The target is a peptidase M41 domain-containing protein from Amycolatopsis, or possibly one domain of it. Its binding site is a short aromatic loop and the neighbouring helices, which carry several arginines.

Target sequence: MGRPRYDTDEALALGALAAHEAGHGVIAVVQGIEVAHCHLDTTSGHTRHRDVSADQPEISLAILLAGQEAEAYWLTRYAGYWFGSALRAAADSSEHDLCEVRRLRRHTGLSEGRIRSRTRSLVRRHWSRIDRAAHRLYTRGHLSGSAL

The binder is a nanobody, with this starting sequence: EVQLQASGGGFVQPGGSLRLSCAASGYTVSSYPTGWFRQAPGKEREFVSAIENGGVDITYYADSVKGRFTISRDNSKNTVYLQMNSLRAEDTATYYCAPIGPSSVRRNEASVDYWGQGTQVTVSS

Predicted starting complex, target first:
Amino acid sequence: MGRPRYDTDEALALGALAAHEAGHGVIAVVQGIEVAHCHLDTTSGHTRHRDVSADQPEISLAILLAGQEAEAYWLTRYAGYWFGSALRAAADSSEHDLCEVRRLRRHTGLSEGRIRSRTRSLVRRHWSRIDRAAHRLYTRGHLSGSAL
Amino acid sequence: EVQLQASGGGFVQPGGSLRLSCAASGYTVSSYPTGWFRQAPGKEREFVSAIENGGVDITYYADSVKGRFTISRDNSKNTVYLQMNSLRAEDTATYYCAPIGPSSVRRNEASVDYWGQGTQVTVSS
């Protein structure tokens, strides 16, 4: 059996959102940041992790970008998107994250492009872990940080 | 002005190999997705393979060609290649390369504004 089937538009939308949250969670964990949980309902999700925006702004930016990046890669795998189109689609569900990215960049002067490139590499490197977490979040609605 | 020229087709026996080339002008293959499509007589044009830049090369293949075809890109020559191995009679078609426009969201819904001349591939025993 392996993976859930994403056979309807609603299932695809929820699966993409699960990948978004799993992206935040896994990329936080692999950078050594504590994650309390990921949560998903039919229209929204969140990932609660330790706030490091003051102490480790590069890591914080990477976590913020990881939602969009993981969702985009998921869309290329499960919904047949071109990657560029997937990024644009995932930006719509990342509005809050990207607003925070712009705020942190303004205060720190960090390069979004460099951090996005690093984040994209991390998402690809840890994809099997993100994909698995996304499947579990999709089916359960909740994952503890220890399950990431 | 965007132009893509497909070449490298020919006649081969089943199990043979061919390498198709797609030389581009008017756009940069490192900046935009480039796709290979094929059309057999009496059939609709179908997606074969594509390559795009997502920081690294991102490649896509139709299920019918996975493991047999390899797409690649040479940025210095502004050219995309399709290496076709283990060719079968079912691969007989005219092969086209095309840029993927911004209105094309999904690979199975690709909208191509301009089709250049294709290159014929014939696999016959």

Numbering runs sequentially along each chain and follows no antibody scheme. Structures and binding effects alike are computed, not measured, and may be mistaken.

At the start, binder Pro33, Ala50, Glu52, Tyr60 and Ile100 gather around target Trp82. CDR2 also meets target Phe83, Arg120 and Arg124, while CDR3 runs along target Gly80 to Trp82.

The first variant carries p.Thr28Ser in CDR1, where the threonine has no lasting contact with the target. Under this replacement, predicted affinity hardly moves, and the starting design remains the running best. Serine also stays clear of the target, which probably explains why the lost methyl group matters little.

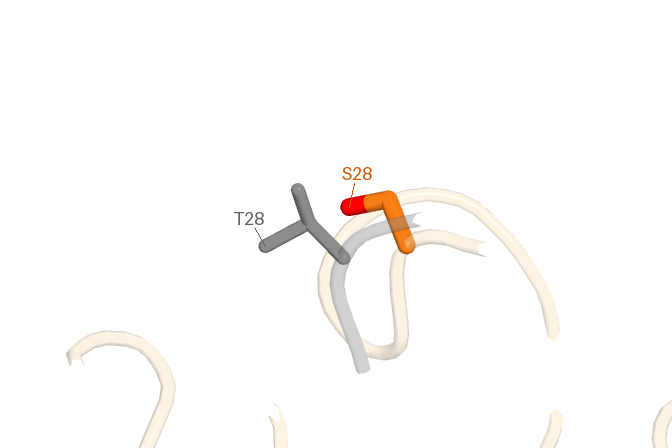
Binder p.Thr28Ser is shown with the old side chain gray and the new one orange; target residues, blue in close-ups, are too distant to appear here. Dashes in these pictures mark polar contacts in a single prediction; the text counts only contacts that most of the models share.

In CDR3, p.Arg107Ser replaces an arginine that hydrogen-bonds to the backbone of target Thr76, Gly80 and Tyr81 and rests against Gly80 and Trp82. The variant is predicted to bind far less strongly than the running best and is dropped. No reliable bound arrangement emerges. A small, flexible serine may be unable to hold this stretch of CDR3 in place.

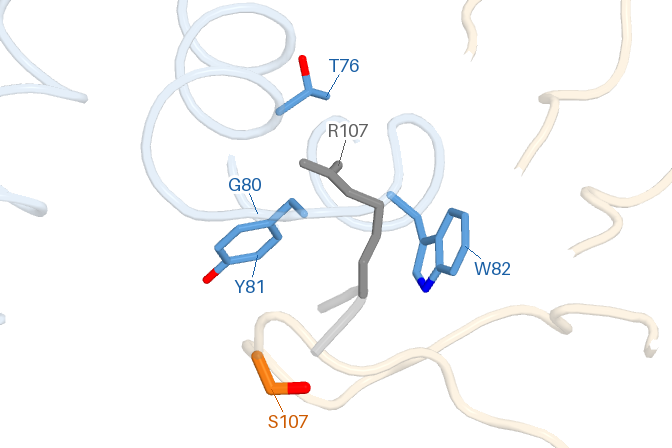
Binder p.Arg107Ser is overlaid on the earlier pose beside target Thr76, Gly80, Tyr81 and Trp82.

The next variant pairs p.Glu52Tyr with p.Arg107Gly. It removes the same arginine and a CDR2 glutamate that touches target Trp82 and Phe83 and hydrogen-bonds to the backbone of Phe83 and Gly84. Grafting both onto the running best greatly loosens its modelled grip, and neither is kept. The binder cannot be placed with confidence. Tyrosine may crowd the site and glycine may slacken CDR3, but their effects cannot be separated.

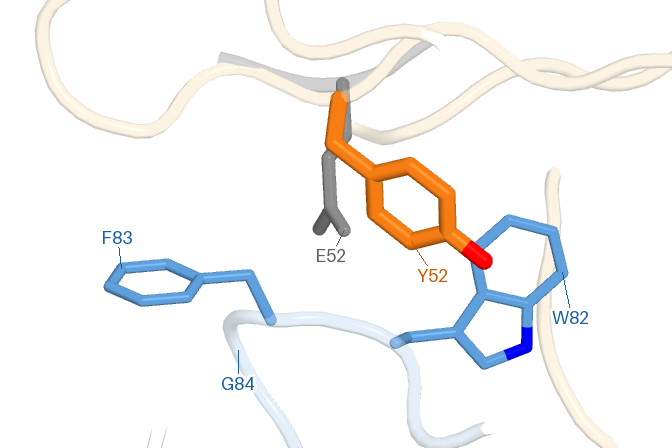
Binder p.Glu52Tyr is overlaid on the earlier pose beside target Trp82, Phe83 and Gly84.

With p.Ser104Asp, CDR3 exchanges a serine that hydrogen-bonds to target Trp82 and, through its backbone, to Ser85. When this replacement is made, predicted binding falls sharply, so serine stays. The new contacts are uncertain, but a negative charge may be costly to strip of water beside the tryptophan ring.

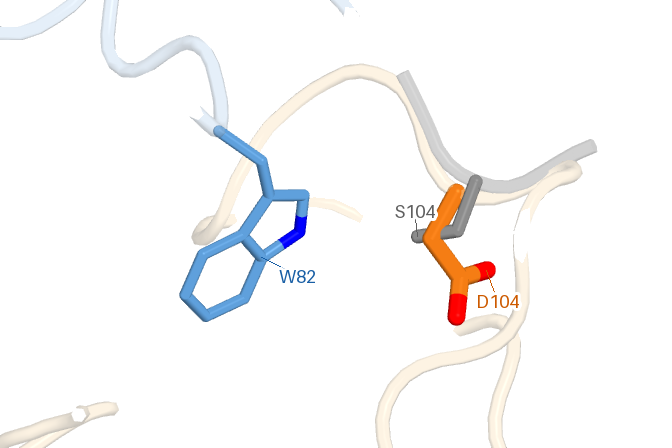
Binder p.Ser104Asp is shown beside target Trp82.

Variant p.Glu52Asn alters only the glutamate that reaches the backbone of target Phe83 and Gly84. It is predicted to be strongly affinity-lowering and is set aside. No dependable complex results. Asparagine is shorter and uncharged, and plausibly cannot reproduce those hydrogen bonds.

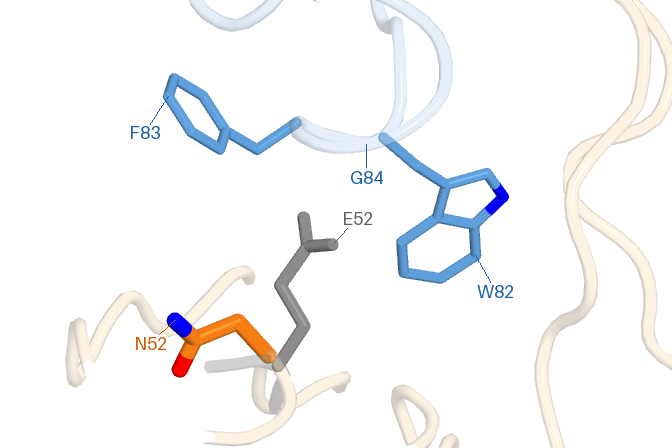
Binder p.Glu52Asn is overlaid on the earlier pose beside target Trp82, Phe83 and Gly84.

In CDR2, p.Gly54Val adds a side chain where glycine offers only a backbone hydrogen bond to target Arg120. Under this replacement, computed affinity moves upward, and the variant becomes the running best. Valine keeps the bond and lies against target Phe83 and Arg120, probably helping by burying nonpolar surface. Elsewhere, binder Ile58 meets target Tyr73 and binder Tyr60 meets target Arg77, although binder Arg107 now sits near that arginine's like charge.

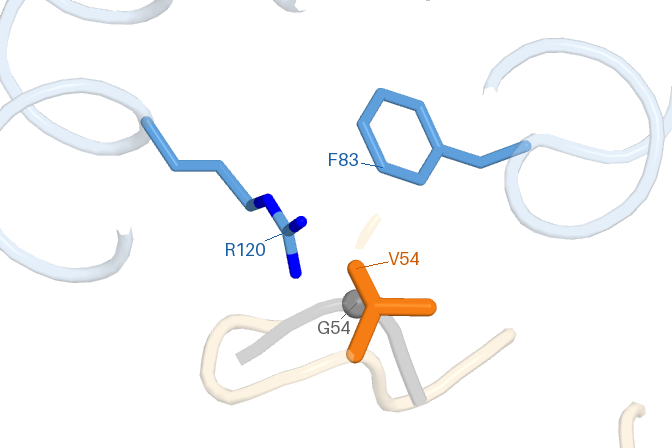
Binder p.Gly54Val is shown with target Phe83 and Arg120.

Two CDR3 replacements, p.Gly101Asn and p.Asn108Asp, arrive together at positions with no persistent target contact. The variant is expected to bind more strongly than the running best, and both are carried forward. Neither new residue engages the target. However, binder Arg106 gains hydrogen bonds to target Ala79 and Trp82, and binder Ser111 gains one to Trp82. Binder Asp57 and Ser104 lose their bonds to target Arg124 and Trp82, respectively, and binder Tyr60 leaves target Arg77. The pair may reshape the loop, though neither can be credited alone.

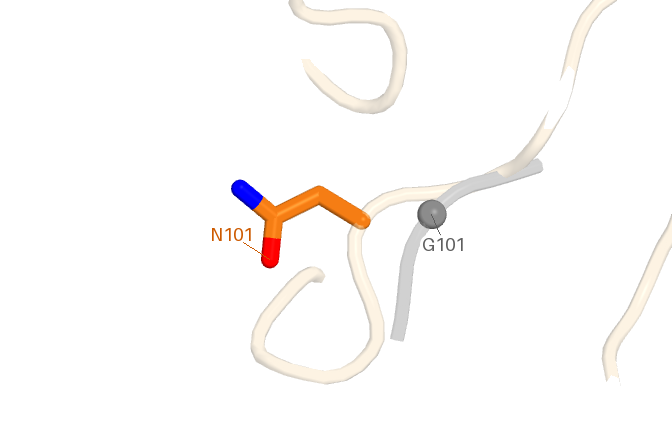
Binder p.Gly101Asn is shown with no target residue near enough to draw.

Variant p.Arg107Pro revisits the arginine that bonds to the backbone of target Thr76, Gly80 and Tyr81 and touches Trp82. Grafting it onto the running best improves the predicted grip, and it is retained. Proline rests on target Trp82 without those bonds. Binder Tyr60 now touches and hydrogen-bonds to target Tyr81, and binder Asp57 regains target Arg124. Binder Glu52 gives up its packing against target Phe83 and its bond to Gly84, while the binder Val54 side chain leaves target Arg120. Given the serine result, proline's rigidity may supply the order that arginine provided through hydrogen bonds.

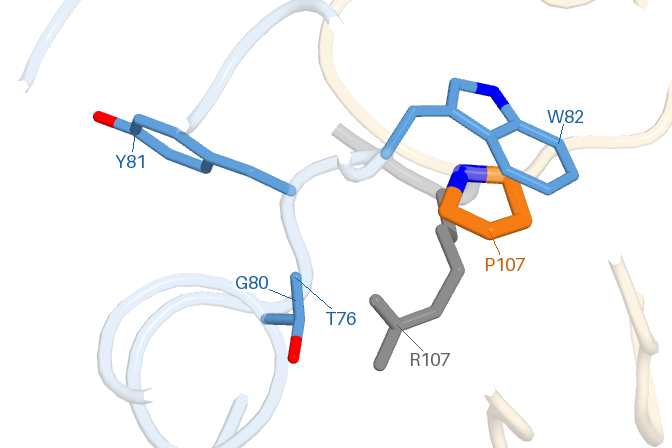
Binder p.Arg107Pro is shown with target Thr76, Gly80, Tyr81 and Trp82.

In CDR2, p.Thr59Gly removes the side chain of a threonine whose backbone hydrogen-bonds to target Arg77. With this change, modelled binding goes up, and glycine joins the running best. The same bond persists, so the contacts do not explain the gain. Glycine may allow a more relaxed backbone conformation.

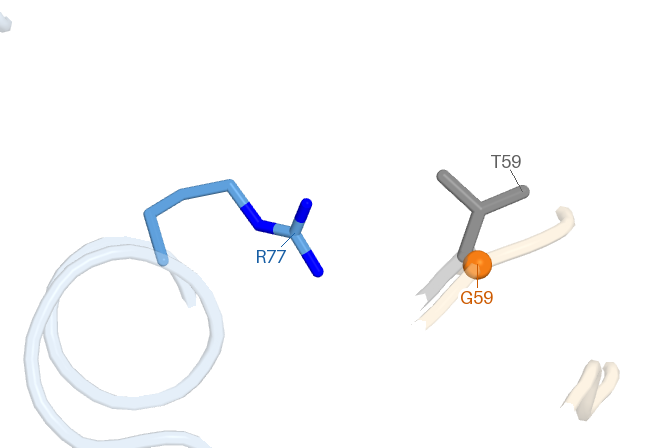
Binder p.Thr59Gly is shown beside target Arg77.

Replacements p.Pro33Ser in CDR1 and p.Ile100Glu in CDR3 together alter two residues lying against target Trp82. The variant is computed to be affinity-lowering and is not kept. Both new side chains still touch the ring, but polar groups probably make a poorer lining for it. Either or both could be responsible.

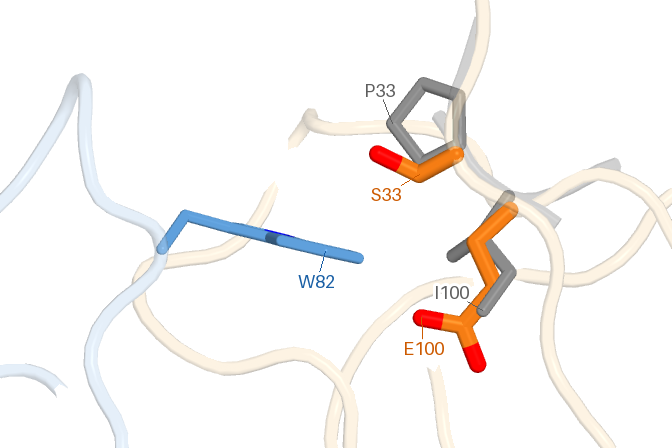
Binder p.Pro33Ser and p.Ile100Glu are shown with target Trp82.

Variant p.Val54Ile enlarges the valine that touches target Phe83 and bonds through its backbone to Arg120. Under this replacement, predicted affinity moves downward, and valine stays. Isoleucine keeps both contacts and also leans on Arg120, while binder Val56 loses its contact there. The extra carbon may simply displace a useful neighbour.

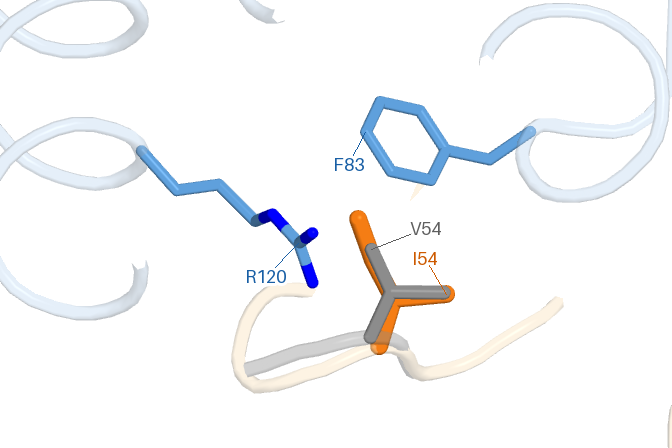
Binder p.Val54Ile is shown with target Phe83 and Arg120.

In p.Ser104Tyr, the outgoing serine now makes only a backbone hydrogen bond to target Ser85. The variant is predicted to bind about as strongly as the running best, which stands. Tyrosine preserves the bond and adds no contact. Its acceptance suggests that aspartate's difficulty is charge more than size, although the surrounding loop has since changed.

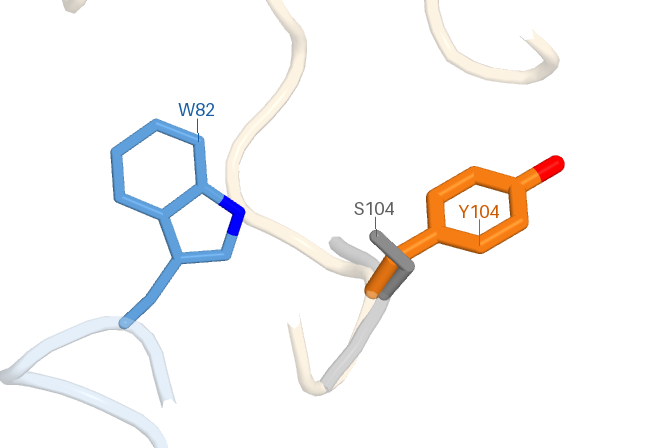
Binder p.Ser104Tyr is shown beside target Trp82.

Another variant combines p.Pro33Leu, at the proline against target Trp82, with p.Gly59Met, at the glycine bonded to target Arg77. Adding the pair to the running best severely weakens its computed grip, and both are discarded. Leucine still touches Trp82, but methionine holds no stable contact, and binder Tyr60 loses target Gly80 and Tyr81. Binder Phe47 gains contact with target Trp82, and binder Glu52 recovers its earlier contacts with target Phe83 and Gly84, evidently without compensating. Added bulk at either position may shift the fit.

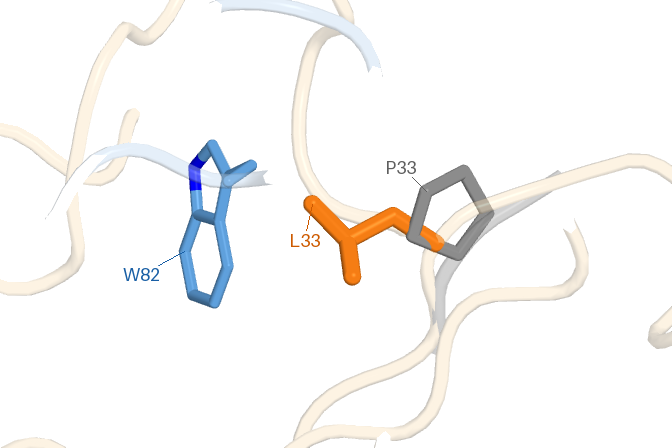
Binder p.Pro33Leu is shown beside target Trp82, with the old binder overlaid on the new pose.

On its own, p.Gly59Ala adds a methyl group to the glycine whose backbone bonds to target Arg77. Once it is made, predicted binding goes down, and glycine is retained. Alanine keeps the bond, so the contacts offer no explanation. Together with the threonine result, this suggests a backbone geometry that disfavors side chains.

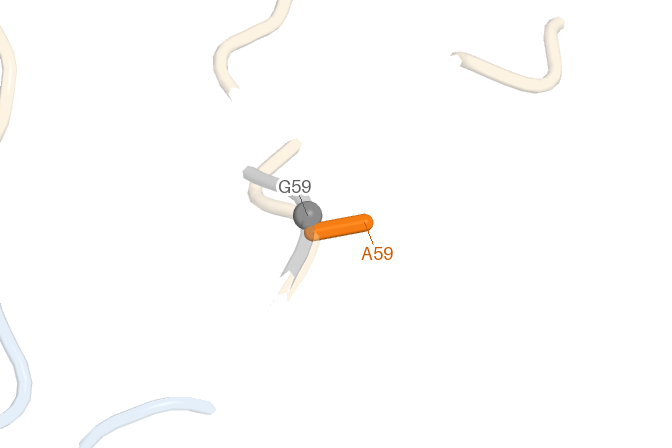
Binder p.Gly59Ala is shown with no target residue close enough to draw.

In CDR2, p.Val56Arg replaces a valine resting against target Arg120. The variant is modelled as affinity-lowering and is set aside. The new arginine lies against target Arg124 and close to Arg125, and binder Val54 loses its backbone bond to target Arg120. Repulsion from this positively charged patch is a likely cause.

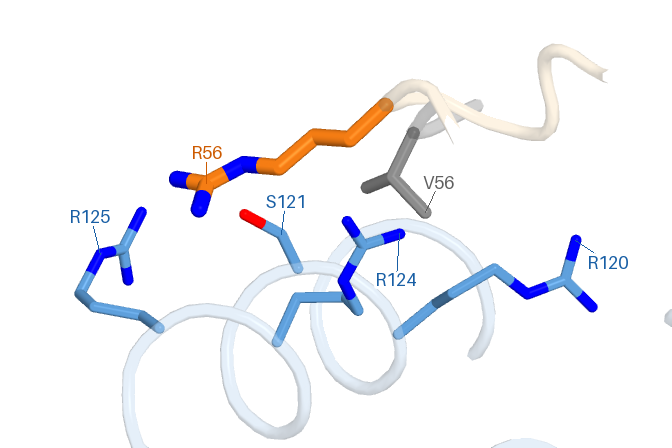
Binder p.Val56Arg is shown with target Arg120, Ser121, Arg124 and Arg125.

In CDR3, p.Val105Ile lengthens a valine that touches target Tyr81 and pairs backbone to backbone with Trp82. Under this replacement, expected affinity is essentially unmoved, and the running best is unchanged. Isoleucine makes the same contacts, so its extra carbon apparently finds little more to cover.

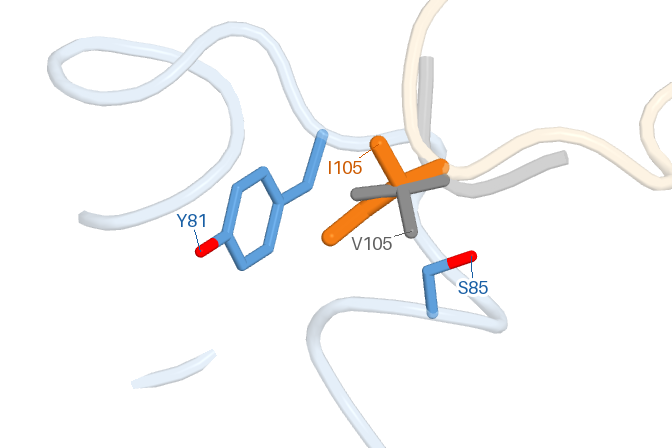
Binder p.Val105Ile is shown with target Tyr81 and Ser85.

The best design overall carries p.Gly54Val, p.Thr59Gly, p.Gly101Asn, p.Arg107Pro and p.Asn108Asp. It is predicted to bind far more strongly than the starting design, with a confidently modelled interface.

Final sequence: EVQLQASGGGFVQPGGSLRLSCAASGYTVSSYPTGWFRQAPGKEREFVSAIENVGVDIGYYADSVKGRFTISRDNSKNTVYLQMNSLRAEDTATYYCAPINPSSVRPDEASVDYWGQGTQVTVSS

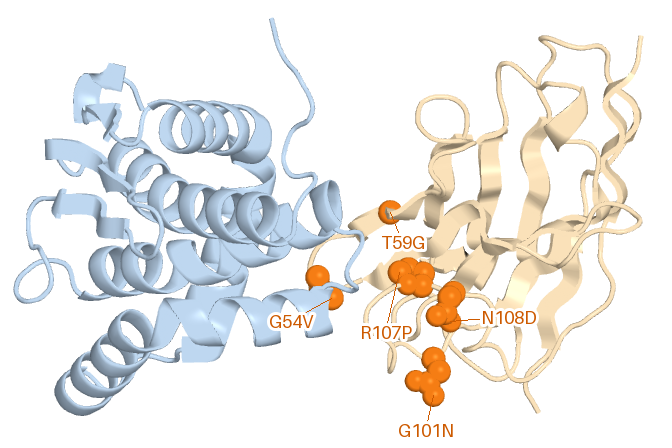
The final complex shows the target in pale blue and the binder in pale orange, with side chains that differ from the start as orange spheres.

The predictions favor a binder that surrounds target Trp82 with a largely nonpolar lining, formed here by Pro33, Ala50, Tyr60, Ile100, Pro102 and Pro107. Binder Glu52, Tyr60, Val105 and Arg106 fasten this pocket with hydrogen bonds to the target backbone between Ala79 and Phe83. In CDR2, the preferred residues are glutamate at 52, valine at 54 against target Phe83, valine at 56 against target Arg120, and glycine at 59, while binder Ile58 covers target Tyr73 and Phe83. In CDR3, rigid proline is favored at 107, as is the pairing of Asn101 with Asp108. Position 104 accepts serine or tyrosine, and 105 accepts valine or isoleucine.

On the binder, the predictions argue against asparagine at 52, extra bulk at 54 or 59, positive charge at 56, aspartate at 104 and serine at 107. They also disfavor making positions 33 and 100 polar together beside the target's tryptophan.